# Substitutions in a minibinder against an ArsR/SmtB family transcription factor

The surface covered by the binder spanned helical segments and an adjoining stretch of strand and loop on an ArsR/SmtB family transcription factor from Pelagibacterium. It offered arginines, small polar side chains, exposed backbone and a tryptophan to a helical minibinder of 76 residues.

Target sequence: MTAAGAIEARPPSIATEAQSLVFTALSDATRRAIIERLASNGPMTVGRLSEPFAVSAPAISRHLRVLEMAGLVTRSVDRQWRICTLELDNLKAARAWLDRVVHTGT

Starting binder sequence: PDIFDILIKKYKKEKSKESLEEIVKAMAANPDMDGDGVIRLLKKVVKKNRKEIKKLLKKYFPDWSDEQIDEVMSKV

A model of the two together, with the target as the first chain:
């Protein structure tokens, strides 16, 4: 049982800041659906990736920027194609944190 | 609503070169627009206007070669 009351404040680390970006990115249903689509299909063009989502073109652009800032998606250009690729390292780190918390709480 | 839904509806009503140009110009203004995005939107407006569409793609996507534009048009 943890004691009620204050524990000394610690400044956030760079890893904690990166983790915050990941959880911010995961907080939106459309962004989670984008991640799932890339996980299932592999790399896709922005145009193909965006097809099933009923959100505006500016909203898709903002979602992709948030995912990119969190390190969950990279974009590249191949001639007329803009390719989105899922990056797993930061997702794996977020999962490891969740696993640790879940096991501690059981 | 999405800007493209508005512009496509306007084009289907007006059927003018100017309203078609508005669509292609808006595509080029989107930094995430690519060949598949263009194909998807153009499928909604292509009729007997393929020559005009190709002309507009050359104008608003100057970084795309003639071959790249032809590839996009072959899939529309």

All structures and all shifts in binding were computed predictions, untested by experiment. Each variant was built from the current lead, meaning the best design up to that point, and compared with it. Substitutions always refer to binder residues.

## The central loop and its flanking helices

In the starting design, D34 lay in the binder's central loop, just before helix 3. It hydrogen-bonded to the backbone of target V46, G47 and R82 and rested against target W81 and R82. With D34K, predicted affinity decreased sharply, and the binder could not be placed reliably on the target. A carboxylate can accept hydrogen bonds from backbone NH groups, a role that the longer, positively charged lysine presumably could not fill.

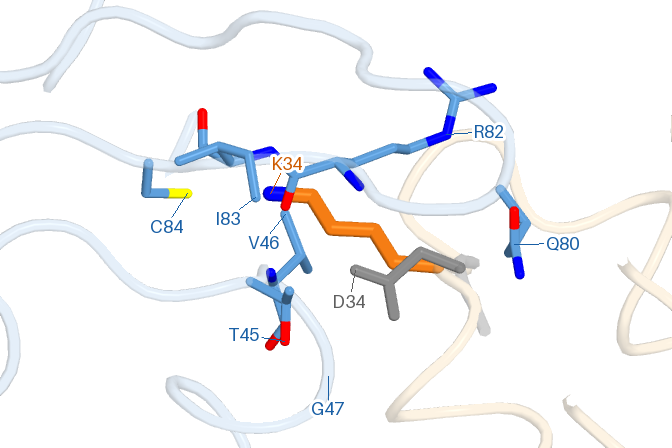
D34K laid onto the earlier design's pose near target V46, G47 and R82, with the old side chain gray, the new one orange and target residues blue. In every panel, a dashed line is a polar contact in that particular model; the text counts only contacts that most of the models share.

N30Q lengthened a loop residue that only grazed target A57 and S61. The variant was predicted to bind better and became the current lead. Q30 settled against target A57, suggesting that the extra methylene let a similar amide side chain reach this helix more fully.

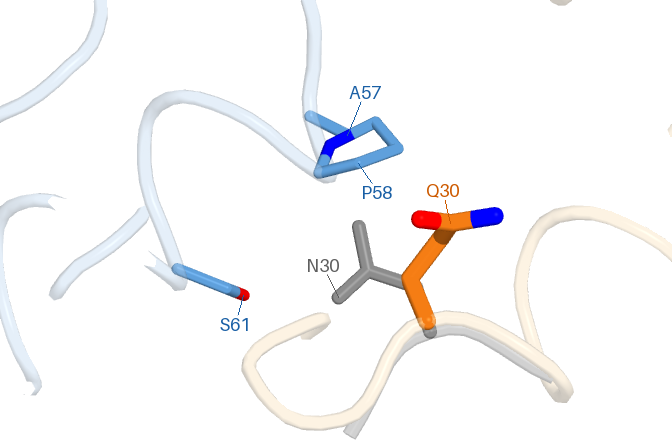
N30Q beside target A57, P58 and S61.

The next variant combined R40L in helix 3 with K75R in helix 5. Binder R40 had hydrogen-bonded to the backbone of target G47 and lain against target E51, while binder K75 had made marginal contact with target W81. Predicted affinity increased, and both substitutions joined N30Q in the current lead. L40 kept the E51 contact without the hydrogen bond, and the binder's new R75 leaned on target W81. Arginine's flat guanidinium group often pairs well with an aromatic ring, but neither substitution was tested alone, so the gain could not be assigned to either.

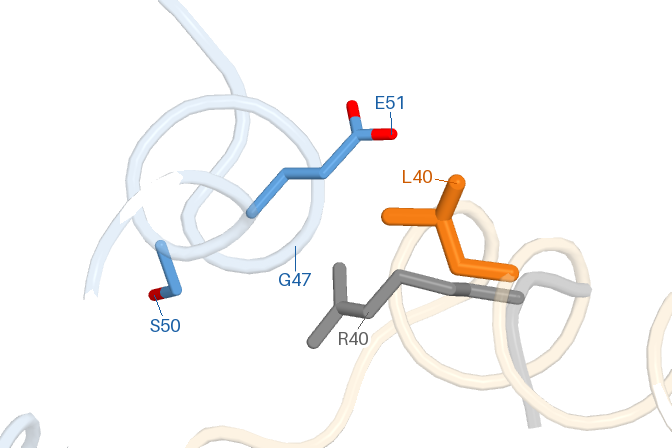
R40L with target G47, S50 and E51.

## Binder residues around target Q80 and W81

G35L added a side chain at the start of helix 3, where the glycine backbone hydrogen-bonded to the backbone of target Q80. This variant was predicted to bind far worse, and no dependable binding mode emerged. Such a bond brings the main chains close together, probably leaving too little room for leucine.

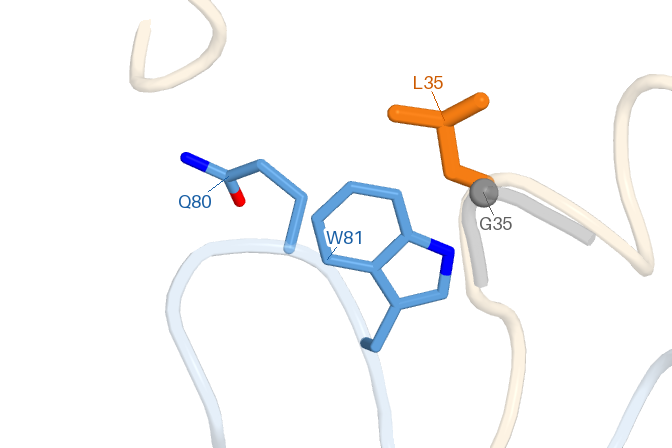
G35L next to target Q80 and W81.

A turn further along helix 3, I39W replaced an isoleucine that sat against target W81. A large decrease in predicted affinity followed. W39 held no consistent contact with the target, so the bulky indole apparently could not use the space that had suited a compact aliphatic group.

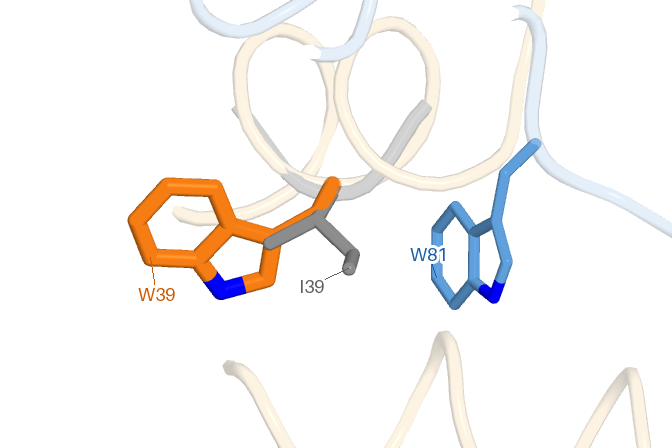
I39W and target W81.

D34W put an aromatic ring in place of the loop aspartate that bonded to the backbone of target V46, G47 and R82. Predicted affinity fell steeply, and the binder's position became uncertain. As with lysine, the loss of a small hydrogen-bond acceptor was a likely cause, perhaps compounded by crowding.

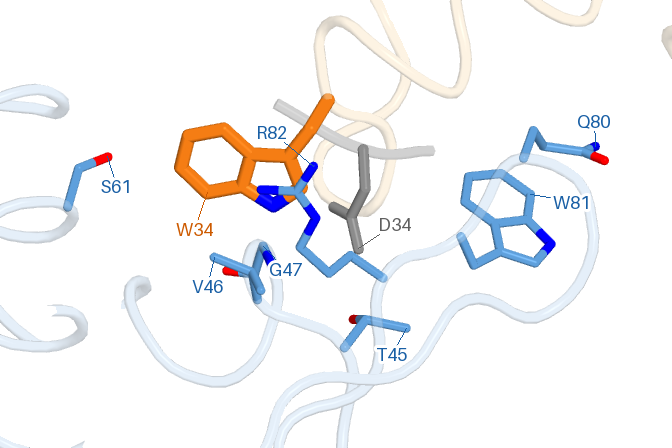
D34W among target V46, G47, W81 and R82.

## Helices 3 and 5 at the target loops

D36V and Q68A were introduced together. In helix 3, D36 had hydrogen-bonded to target T45 and touched target T45, G47 and W81. In helix 5, Q68 had lain along target R79 and Q80, with its backbone hydrogen-bonded to Q80. The pair was predicted to bind much worse. V36 still contacted target T45, G47 and W81, as well as R48, but made no hydrogen bond, and A68 scarcely reached Q80. Either lost bond could have contributed, and the effects were not separable.

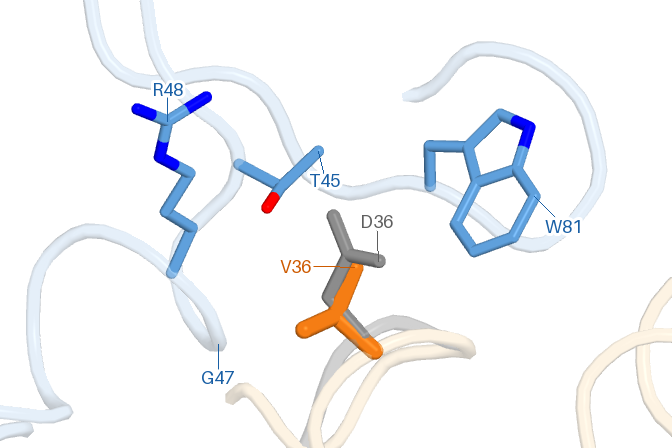
D36V with target T45, G47, R48 and W81.

D36E kept the charge of the aspartate bonded to target T45 and added a methylene. Predicted affinity decreased. E36 touched target T45, G47 and R48 but lost the hydrogen bond and the W81 contact. Nearby, binder D32 lost its contact with target V46, and binder D34 lost its bond to that residue's backbone. The longer acid seemed to miss T45's hydroxyl and unsettle the neighboring loop.

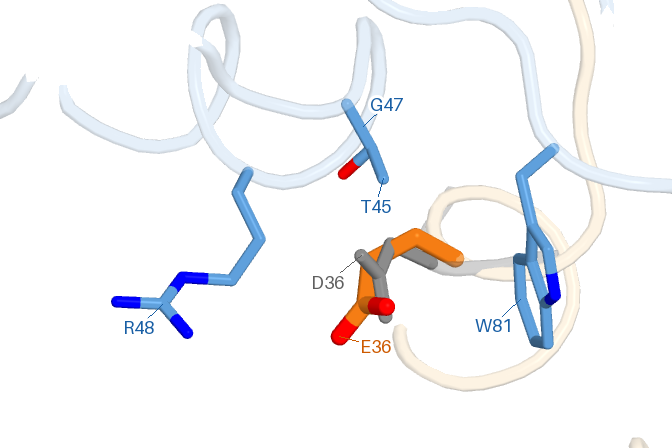
D36E beside target T45, G47, R48 and W81.

Q68T shortened the helix 5 residue that contacted target R79 and Q80, giving a variant predicted to bind worse. T68 still touched Q80, but the backbone hydrogen bond and the R79 contact were gone, and binder E71 no longer met target W81. Threonine branches close to the backbone and may have altered how the helix sat against the target loop.

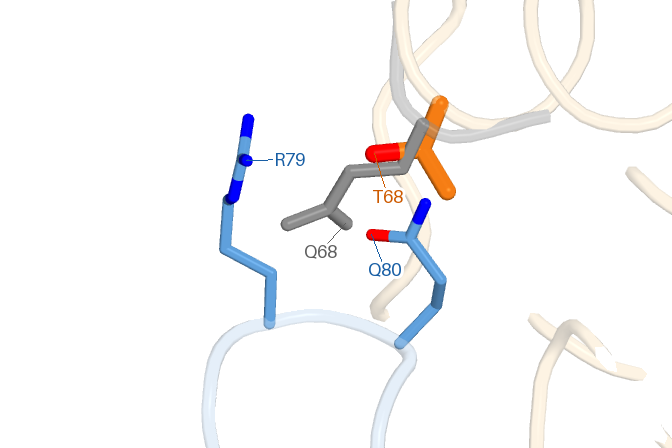
Q68T facing target R79 and Q80.

D36G removed the side chain that bonded to target T45 and touched target G47 and W81. The decrease in predicted affinity was large, and the complex could not be modelled with confidence. Like valine and glutamate, glycine presumably failed to supply the T45 bond, and it also offered no side-chain surface for packing.

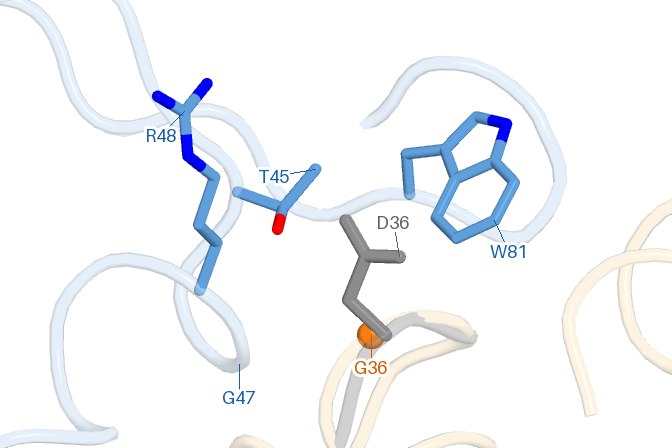
D36G near target T45, G47, R48 and W81.

Another variant paired D36G, at the same T45 contact, with E71S in helix 5. Binder E71 had formed a salt bridge with target R79, a hydrogen bond to target Q80 and a contact with target W81. This combination was also predicted to bind far worse and had no well-defined bound arrangement. Because D36G alone had caused a large decrease, the result revealed little about E71.

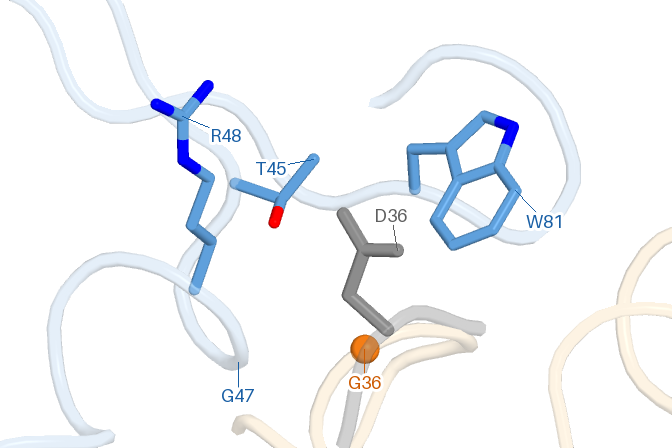
D36G in the double variant, with target T45, G47, R48 and W81.

## The binder loop and the start of helix 3

P31G replaced a loop proline that rested against target S61. Predicted affinity went down. G31 lost that contact and only brushed target R82. The proline ring probably supplied both contact surface and a restraint on the loop's shape, neither of which glycine provides.

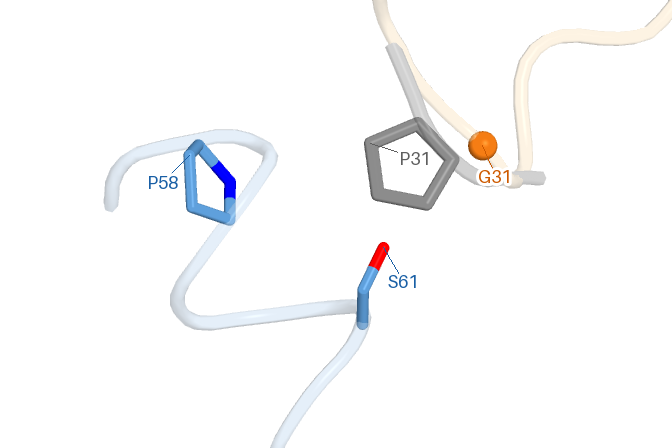
P31G beside target P58 and S61.

With G35I, a branched side chain took the place of the glycine whose backbone bonded to target Q80. Predicted affinity dropped greatly, and no reliable placement was found. Isoleucine thus behaved like leucine, consistent with a site that lacked room for bulk or needed a backbone shape that glycine adopts easily.

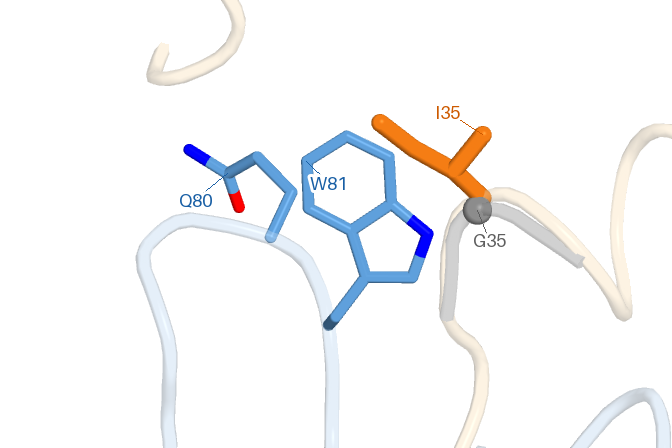
G35I next to target Q80 and W81.

D34S offered a small hydroxyl where aspartate had engaged the backbone of target V46, G47 and R82. The variant was predicted to bind much worse, with its orientation on the target unresolved. Since serine fared like lysine and tryptophan, excess size could not be the whole explanation. The missing carboxylate was the more plausible common cause.

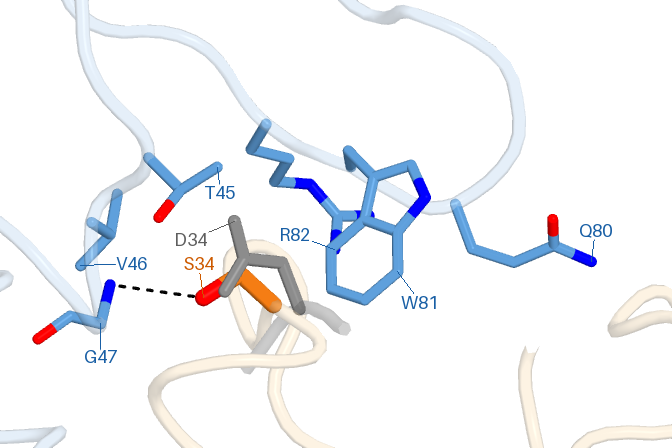
D34S among target V46, G47, W81 and R82.

D32E extended a loop aspartate that touched target V46, hydrogen-bonded to target S61 and formed salt bridges with target R75 and R82. A decrease in predicted affinity resulted. E32 retained the links to target S61 and R75 but lost those to V46 and R82. The shorter acid appeared better placed to engage both arginines at once.

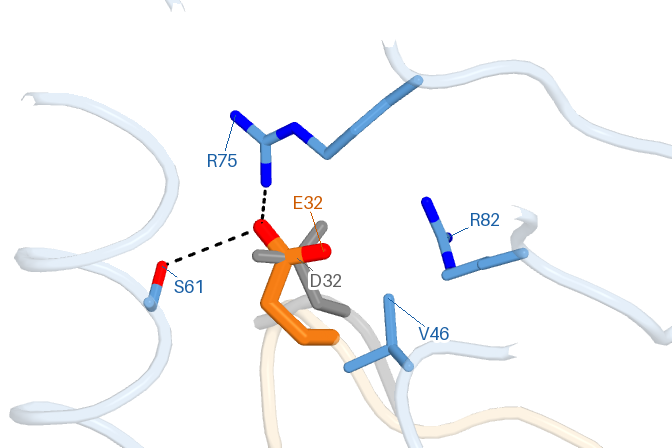
D32E with target V46, S61, R75 and R82.

D32S removed the charge from the same aspartate, which bridged target R75 and R82. Predicted affinity decreased sharply, and the model gave no trustworthy complex. The loss was larger than with glutamate, suggesting that negative charge mattered most here and that side-chain length refined the fit.

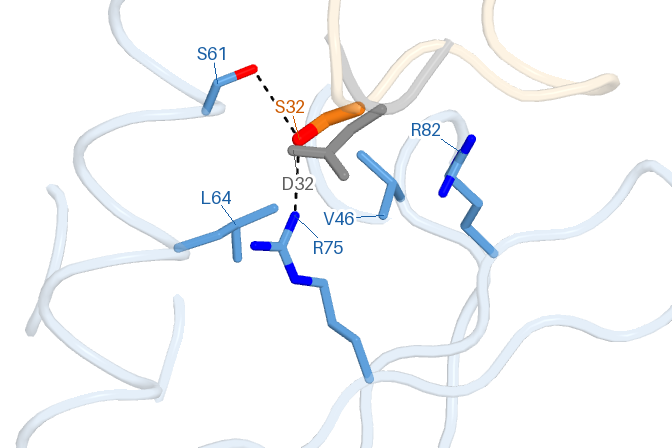
D32S near target V46, S61, L64, R75 and R82.

## Helix 5 opposite target R79 and Q80

Q68G removed the side chain from the residue that lay along target R79 and Q80 and bonded to Q80 through its backbone. This variant was predicted to bind better and became the current lead. G68 kept the backbone hydrogen bond while giving up the side-chain contacts. That bond had been absent with threonine and in the double variant containing alanine, so it may have mattered more than the packing. The contacts did not explain why glycine surpassed glutamine.

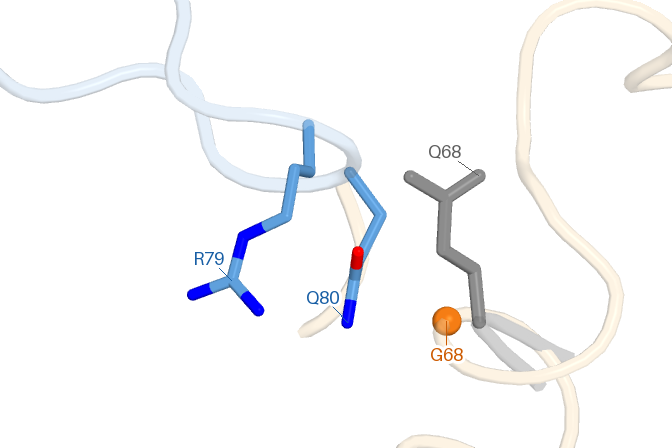
Q68G facing target R79 and Q80.

## The interface as a whole

The best design carried N30Q, R40L, Q68G and K75R. It was predicted to bind far better than the starting design, and its interface was modelled with confidence.

Final binder sequence: PDIFDILIKKYKKEKSKESLEEIVKAMAAQPDMDGDGVILLLKKVVKKNRKEIKKLLKKYFPDWSDEGIDEVMSRV

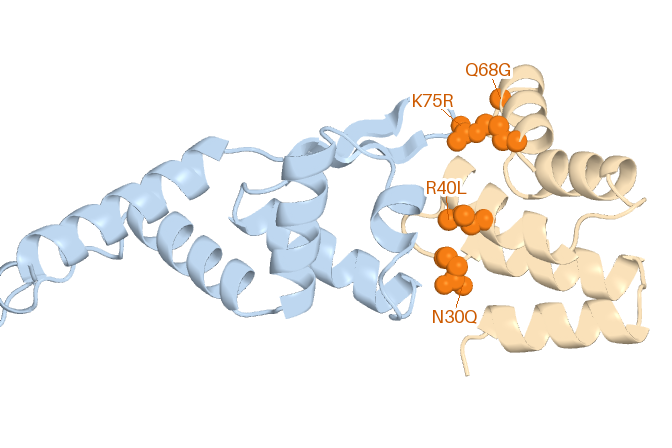
The final complex, with the target pale blue, the binder pale orange and side chains that differ from the start as orange spheres.

The predictions favored a binder built around short acidic side chains: D32 engaging target S61, R75 and R82, D34 bonded to the backbone of target V46, G47 and R82, and D36 bonded to target T45. Every replacement tried at these positions lowered predicted affinity, even glutamate at 32 and 36. Within this stretch, position 35 favored glycine against the backbone of target Q80.

Around that core, the predictions favored glutamine at binder position 30 against target A57, proline at 31 against target P58 and S61, and isoleucine at 39 against target W81. Glycine did best at 68, with its backbone bonded to target Q80, and leucine at 40 and arginine at 75 were favored as a pair. Binder W64 and E71 also contacted target Q80, but their individual contributions remained unknown. The predictions argued against changing the length or charge of the aspartates, adding bulk at 35 or 39, loosening the loop with glycine at 31, and placing threonine at 68.